# Designing a minibinder for proteasome assembly chaperone 3

The target is proteasome assembly chaperone 3 from Diptera.

Target sequence: MYNIRVLKMKDSVLLYIGQDKAESFDEMAVAMPNANNASEVIGTTIIGPPDGSGAQDLAQRLAKKLKKQVYLSLGSSVPNDRIVRPSIEKKIFDDIKNNIECF

Starting binder: MTIKELLKKLLKAAEEGEPIEYSEEEVEEMTDSMVEEVRKQTGKEVPRELLKNLVTEFKNVGAFRFTIFN

Modelled complex:
Amino acid sequence: MYNIRVLKMKDSVLLYIGQDKAESFDEMAVAMPNANNASEVIGTTIIGPPDGSGAQDLAQRLAKKLKKQVYLSLGSSVPNDRIVRPSIEKKIFDDIKNNIECF
Amino acid sequence: MTIKELLKKLLKAAEEGEPIEYSEEEVEEMTDSMVEEVRKQTGKEVPRELLKNLVTEFKNVGAFRFTIFN
Repeated sequence: MYNIRVLKMKDSVLLYIGQDKAESFDEMAVAMPNANNASEVIGTTIIGPPDGSGAQDLAQRLAKKLKKQVYLSLGSSVPNDRIVRPSIEKKIFDDIKNNIECF
Repeated sequence: MTIKELLKKLLKAAEEGEPIEYSEEEVEEMTDSMVEEVRKQTGKEVPRELLKNLVTEFKNVGAFRFTIFN
């Protein structure tokens, strides 16, 4: 069982995805809309492996969807496979769609 | 304080509804420490304000949790 934990801030949002019993804060990426081209987002890894879990890519997609700066931390228990990871990501975007006020 | 330790503290405080307050001096020291941590771990120079915002914007936090089943 995974949880999405959201900290909504003034002009940004922080998301942590992971399991409560296996918390891991070894990875974080940040992304934001590009001020010079509003249709683009830029992102970088702040902590963790550069070839990592795909946190930077996911952060960029979230920043584009939310039109705001996003800090994303994926717990080490969150898989990066072609089956489980896409379902986790779908749930994140579904929660944004249905609960936009929380983001 | 490391970024890992900060994340853990912020998430716990938000879940418990407990305010965290840092003095202006503490904010600057924590931010300097985080900039150095990012440089050491990634070799990158991340804009200082990016890291400072994690500490300074916490006071306006709404905290939410969503469960992913299966």

All structures and binding changes here are computed, not measured, and reflect a model's assessment of each variant's interface.

## Round 1: L10F+E37N+L54V

Q: Should the binder mutations L10F+E37N+L54V go forward into affinity maturation?

A: No; they are predicted to undermine binding severely, so the starting design remains the incumbent, the best so far. Originally, binder L54 rests against target Y71, L10 only grazes target L7, and E37 has no steady partner. The variant has no reliable pose. A shorter valine might lose the Y71 contact, but no single mutation can be blamed.

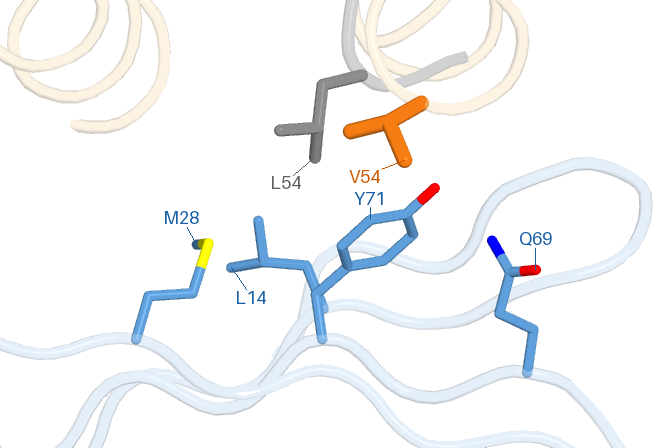
L54V near target L14, M28, Q69 and Y71, with the variant laid onto the earlier pose, the old side chain gray, the new one orange and target residues blue. Each close-up shows one of several predicted models, with close polar atoms joined by dashes; the description keeps to bonds found in a majority of the models.

## Round 2: Q41L

Q: True or false: Q41L would cost the binder some of its binding.

A: True, binding is predicted to fall, and the incumbent stays. Q41, in the binder's second helix, brushes target I47 and G48, whereas leucine finds no lasting contact. Nearby binder V38 also loses target I46. The added hydrophobic group seems to have nothing to settle against.

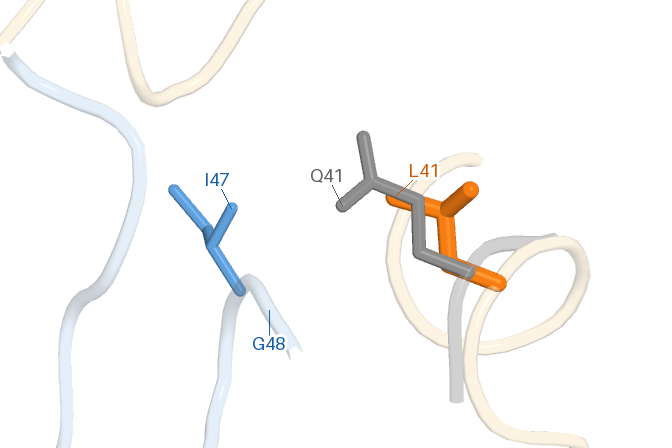
Q41L beside target I47 and G48.

## Round 3: E57I

Q: Could you help me understand how E57I affects recognition of the target?

A: Predicted recognition suffers greatly, and the mutation is dropped. E57, in the binder's third helix, lies against target M9 and hydrogen-bonds to target S12, despite the like charge of target D11 nearby. With isoleucine, the model cannot place the binder confidently. Isoleucine removes the repulsion but cannot make that hydrogen bond, suggesting that this spot needs a polar side chain.

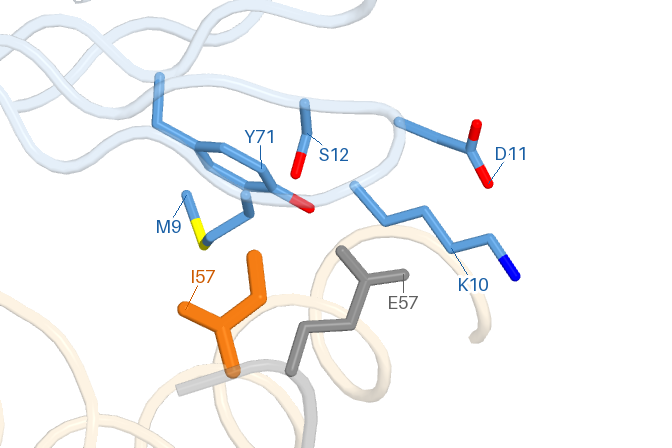
E57I among target M9, K10, D11, S12 and Y71.

## Round 4: G62E

Q: Does the G62E variant bind less or more avidly than the incumbent?

A: More avidly, by prediction, and it becomes the incumbent. Position 62 lies in the binder's strand and makes a backbone hydrogen bond with target K8 as either residue. Elsewhere, binder F64 gains contact with target K8, and binder L54 with target M28. No new salt bridge appears, so the benefit may come from replacing flexible glycine with a residue that holds the strand steadier.

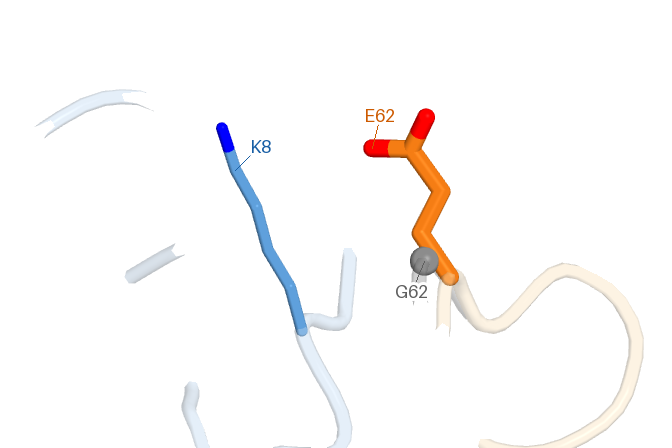
G62E next to target K8.

## Round 5: F66Q

Q: Is F66Q bad news for binding?

A: No, the prediction is about neutral, and the incumbent stays. Binder F66 pairs its backbone with target I4 and fills a largely hydrophobic pocket formed by target I4, V6, D95, N99, C102 and F103. Glutamine instead lies against target N3 and R5, hydrogen-bonding to N3, while binder F64 loses its backbone bond to target V6. New hydrogen bonds from binder E57 to the backbone of target K10 and D11 may compensate, but the contacts do not really explain why such a rearrangement costs so little.

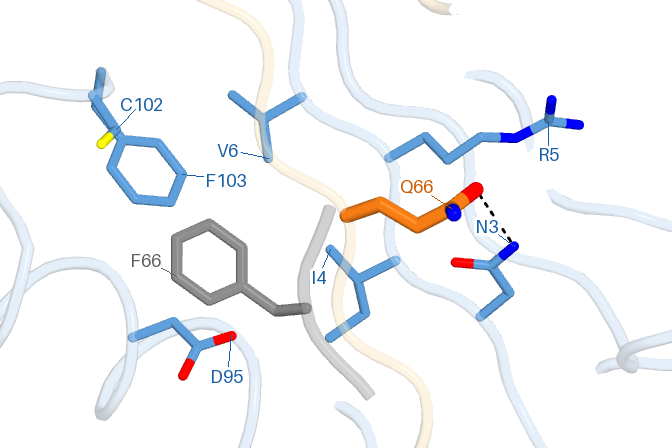
F66Q with target N3, I4, R5, V6, D95, C102 and F103.

## Round 6: V61M+A63Y+F66Y

Q: Consider V61M+A63Y+F66Y. Does it raise, lower or preserve binding?

A: It roughly preserves predicted binding and is not carried forward. Binder Y66 keeps the pocket contacts and backbone bond of phenylalanine. Y63 reaches target R5 and L7, where alanine had little contact, but M61 keeps only target L7 of valine's two partners, losing M9. Binder E57 also loses its hydrogen bond to target S12. Gains and losses may cancel.

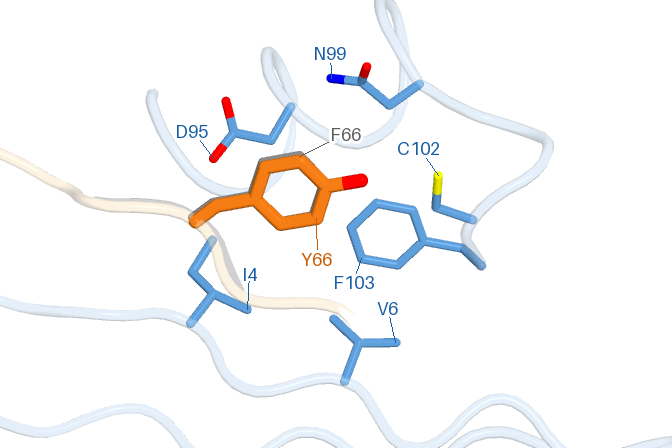
F66Y among target I4, V6, D95, N99, C102 and F103.

## Round 7: F66W

Q: Should F66W go forward into affinity maturation?

A: No; it is expected to weaken binding. Tryptophan keeps the backbone bond to target I4 and still touches target I4, V6, C102 and F103, but loses D95 and N99. Binder F64 also parts from target K8, and binder L11 from target Y16. The larger ring may fit the pocket only by shifting the rest of the binder.

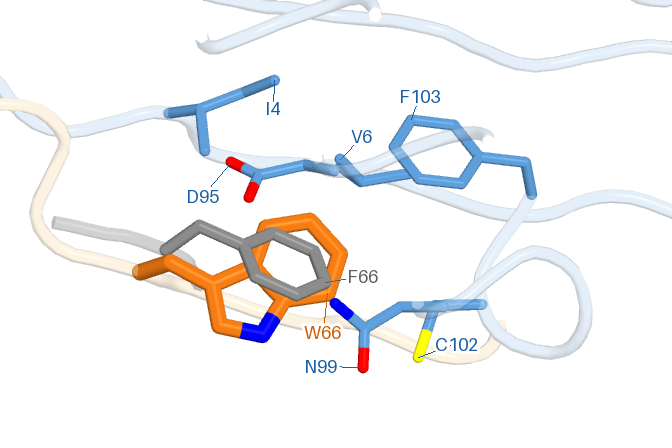
F66W among target I4, V6, D95, N99, C102 and F103.

## Round 8: R65Y

Q: True or false: R65Y would cost the binder some of its binding.

A: True, the model predicts a loss, so arginine stays. R65, on the binder's strand, lies against target N3 and R5 and forms a salt bridge with target D20. Tyrosine keeps the packing and avoids the like charge of R5, but offers only hydrogen bonds to N3 and D20. Binder T67 also loses its bond to target N3. The charge pair with D20 seems worth more than relief from R5.

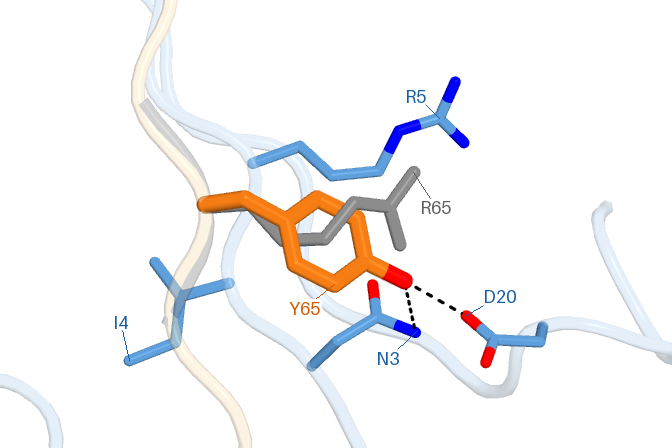
R65Y with target N3, I4, R5 and D20.

## Round 9: L50M+N53Q+E57D

Q: What does L50M+N53Q+E57D do to recognition of the target?

A: Predicted recognition improves greatly, and this variant becomes the incumbent. All three mutations sit in the binder's third helix. M50 keeps leucine's contacts with target V30, M32 and Y71, adding packing on A31 and a backbone hydrogen bond involving Q69. Where asparagine only skimmed target Q69 and Y71, the longer Q53 reaches target S12 and bonds to the backbone of target D11. D57 retains glutamate's contacts and also bonds to that backbone.

Flexible methionine plausibly suits the hydrophobic strand surface, and the two polar residues the loop beside it, but their contributions cannot be separated.

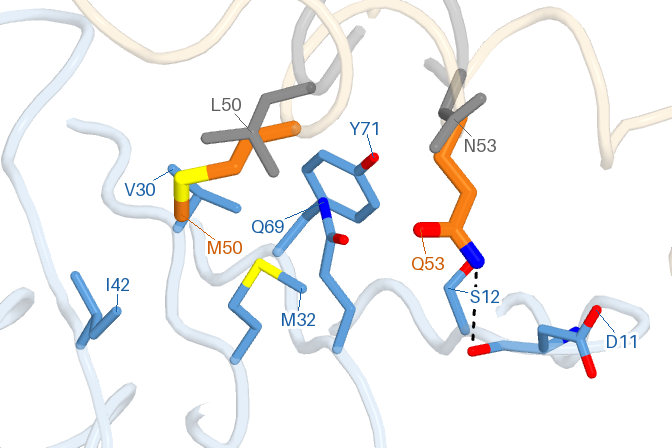
L50M and N53Q with target D11, S12, V30, M32, I42, Q69 and Y71.

## Round 10: I3L+F64Y+F66Y

Q: Does I3L+F64Y+F66Y bind less or more avidly than the incumbent?

A: Far less avidly, in the model, so it is set aside. Binder L3 adds target I46 to the existing I47 contact, but the strand rearranges. Y64 gives up its backbone bond with target V6 and its packing on K8 and C102, touching target L7 instead. Y66 leaves the pocket for target N3 and R5. Disrupted strand pairing may contribute, though this round cannot single out a mutation.

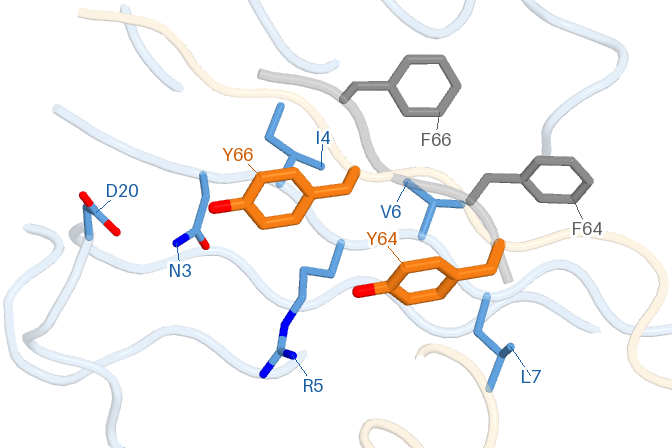
F66Y and F64Y near target N3, I4, R5, V6, L7 and D20, with the old binder laid onto the new pose.

## Round 11: F66Y

Q: Is F66Y by itself bad news for binding?

A: Yes, predicted binding suffers badly, and phenylalanine stays. Tyrosine abandons the pocket and the backbone bond with target I4, lying against target N3 and R5 and hydrogen-bonding to D20. Binder F64 loses its backbone bond to target V6, and binder Q53 loses target S12.

This mutation alone could account for round 10. Yet tyrosine fitted the pocket in round 6, and glutamine left it at little cost in round 5. Both came before the third helix changed, so the effect probably depends on the surrounding sequence.

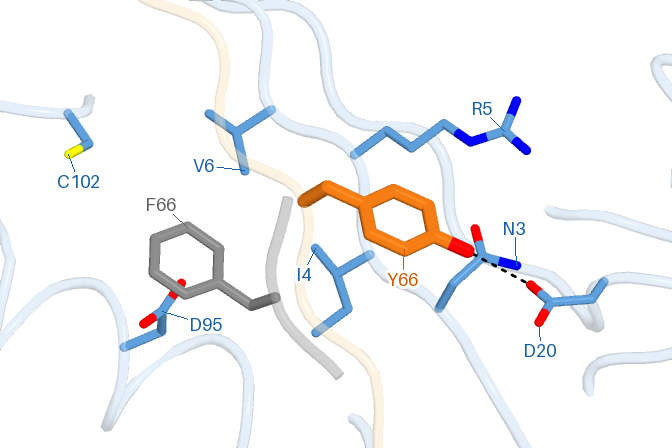
F66Y with target N3, I4, R5, V6, D20, D95 and C102.

## Round 12: D57E+A63Y+F64Y

Q: Consider D57E+A63Y+F64Y. Does it raise, lower or preserve binding?

A: Computed binding is about preserved, and the incumbent stays. Binder Y64 keeps all of phenylalanine's contacts, so the strand can accommodate tyrosine here. Y63 gains packing on target R5 and L7 and a hydrogen bond to R5. E57 spreads further over target K10 and D11, while binder Q53 loses its hold on target D11 and S12. The longer acid may compete with Q53 for the same loop.

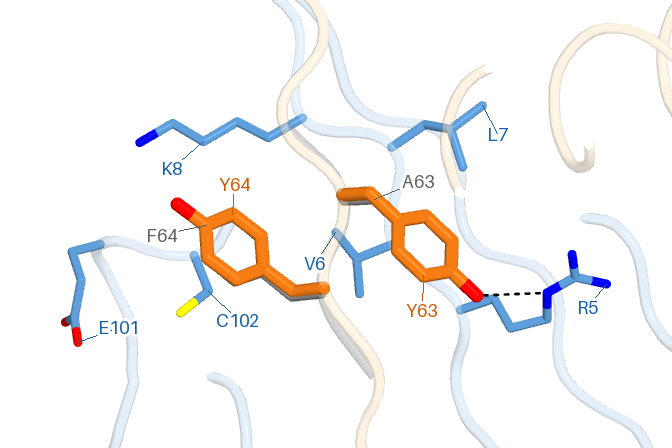
F64Y and A63Y with target R5, V6, L7, K8, E101 and C102.

## Round 13: D57E+F64Y+F66Y

Q: Should D57E+F64Y+F66Y go forward into affinity maturation?

A: No; predicted binding drops sharply. Binder E57 keeps its bond to target S12, but Q53 again loses the loop. Y64 trades its usual partners for target R5 and L7, and Y66 moves out of the pocket onto target N3 and R5. Since D57E and F64Y were tolerated alongside A63Y, and F66Y was costly alone, F66Y is the likeliest cause.

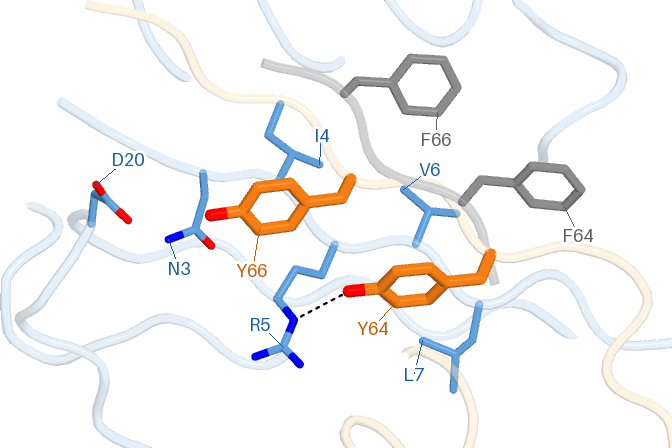
F66Y and F64Y near target N3, I4, R5, V6, L7 and D20, with the old binder laid onto the new pose.

## Round 14: K4R

Q: True or false: K4R would cost the binder some of its binding.

A: False; predicted binding is retained, though without a gain the incumbent stays. In the binder's first helix, either residue lies against target F25 and forms a salt bridge with target D26. Arginine adds a hydrogen bond to the F25 backbone, to no evident benefit. Either long, positive side chain appears to serve.

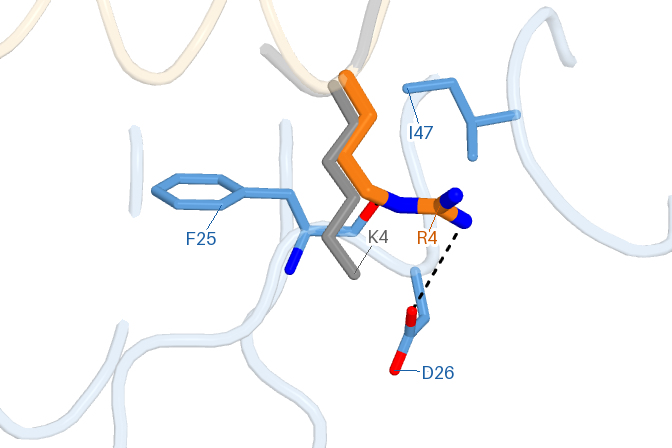
K4R beside target F25, D26 and I47.

## Round 15: V38L+Q53H+N70W

Q: How does V38L+Q53H+N70W affect recognition of the target?

A: Recognition is predicted to suffer, and the set is dropped. Binder L38 keeps valine's contact with target I46. At the binder's end, W70 covers target Y2, V84, S87 and I88, far more than asparagine did. However, H53 exchanges glutamine's hydrogen bond and S12 contact for packing on target D11, Q69 and Y71, and binder T67 loses its bond to target K91. Those losses may outweigh the added surface, though no mutation is isolated.

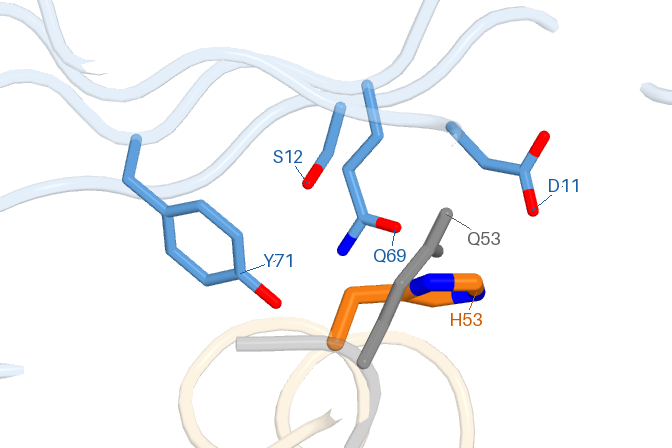
Q53H with target D11, S12, Q69 and Y71.

## Round 16: L11Q+Q41F+N60W

Q: Does L11Q+Q41F+N60W bind less or more avidly than the incumbent?

A: Much less avidly, according to the prediction, so the incumbent stays. Binder L11 sits on a hydrophobic patch of target L7, Y16 and F25; glutamine leaves it to hydrogen-bond with target E23. Binder A14 loses target L7 too. F41, like the glutamine it replaces, has no steady partner, while W60 picks up target K10. Vacating the patch is a plausible cause, but an unproven one.

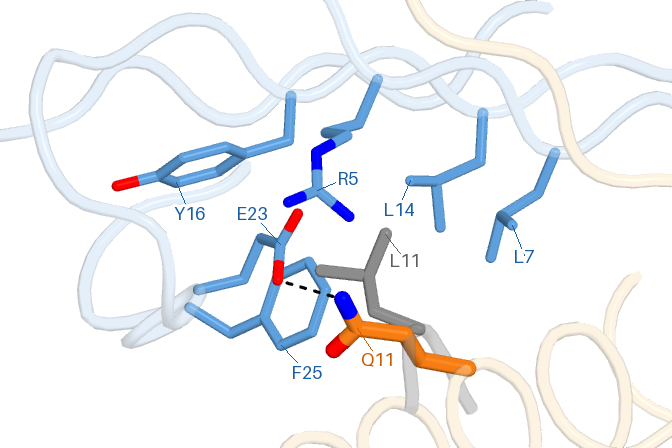
L11Q with target R5, L7, L14, Y16, E23 and F25.

## Round 17: L11F+V38H+R65K

Q: Is L11F+V38H+R65K bad news for binding?

A: Yes, modelled binding falls steeply, and none of the three is kept. Binder F11 holds the same patch and adds target R5 and L14, while K65 preserves the salt bridge with target D20. H38 replaces packing on target I46 with a hydrogen bond to its backbone, and binder K44 and V46 both lose target T44. Crowding at position 11 or polarity at 38 could be responsible; the contacts do not settle which.

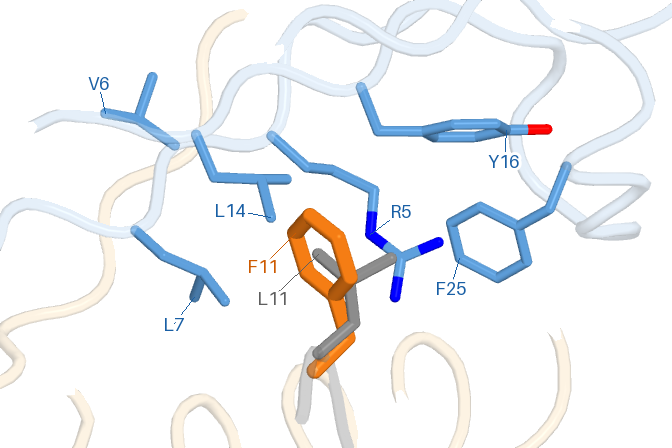
L11F with target R5, V6, L7, L14, Y16 and F25.

## Round 18: L10Q

Q: Consider L10Q. Does it raise, lower or preserve binding?

A: It lowers predicted binding, so leucine stays. Either residue only grazes target L7, so direct contacts do not explain the result. Further away, binder V46 loses target T44, M50 loses target A31, and Q53 loses its bond to target D11. Leucine may help position the binder's own helices.

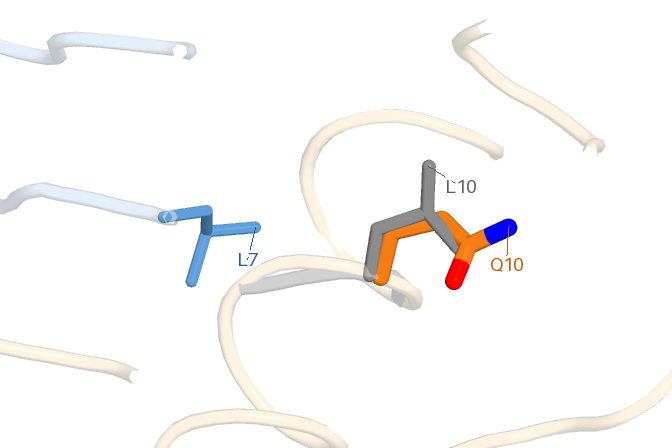
L10Q near target L7.

## The final design: G62E+L50M+N53Q+E57D

The overall best comes from round 9 and carries G62E from round 4. It has a confidently modelled interface and is predicted to bind far better than the starting design.

Final binder: MTIKELLKKLLKAAEEGEPIEYSEEEVEEMTDSMVEEVRKQTGKEVPREMLKQLVTDFKNVEAFRFTIFN

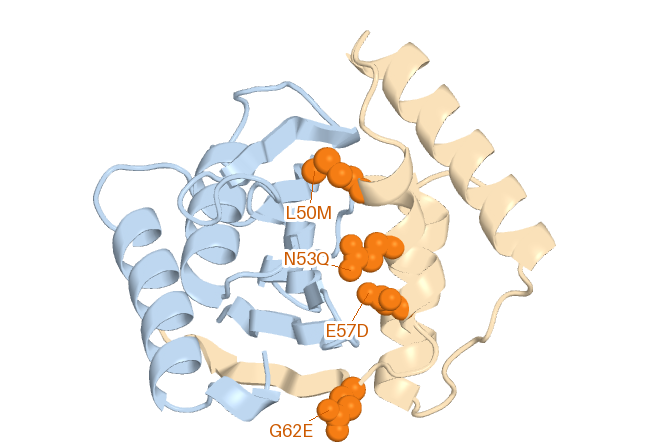
The whole final complex, with the target pale blue, the binder pale orange and the side chains that differ from the start as orange spheres.

## What this target wants from a binder

The predictions favor a binder strand whose positions 62, 64, 66 and 68 pair with the backbone of target K8, V6, I4 and Y2. They prefer glutamate to glycine at 62, phenylalanine in the pocket at 66, and a positive residue at 65 facing target D20.

In the third helix, they favor the combination of methionine at 50 on target V30, A31 and M32 with glutamine at 53 and an acid at 57 bonding to the target's D11 and S12 loop. Binder L54 stays against target Y71. In the first helix, they favor lysine or arginine at 4 for target D26, and leucine at 10 and 11, the latter on target L7, Y16 and F25. Binder V38 supplies a small hydrophobic contact with target I46.

They argue against isoleucine at 57, leucine at 41, glutamine at 10, tyrosine at 65, and tryptophan or, in the final background, tyrosine at 66. Extra contacts from larger rings bring no predicted gain in these variants, and a mutation tolerated in one design needs checking again in the next.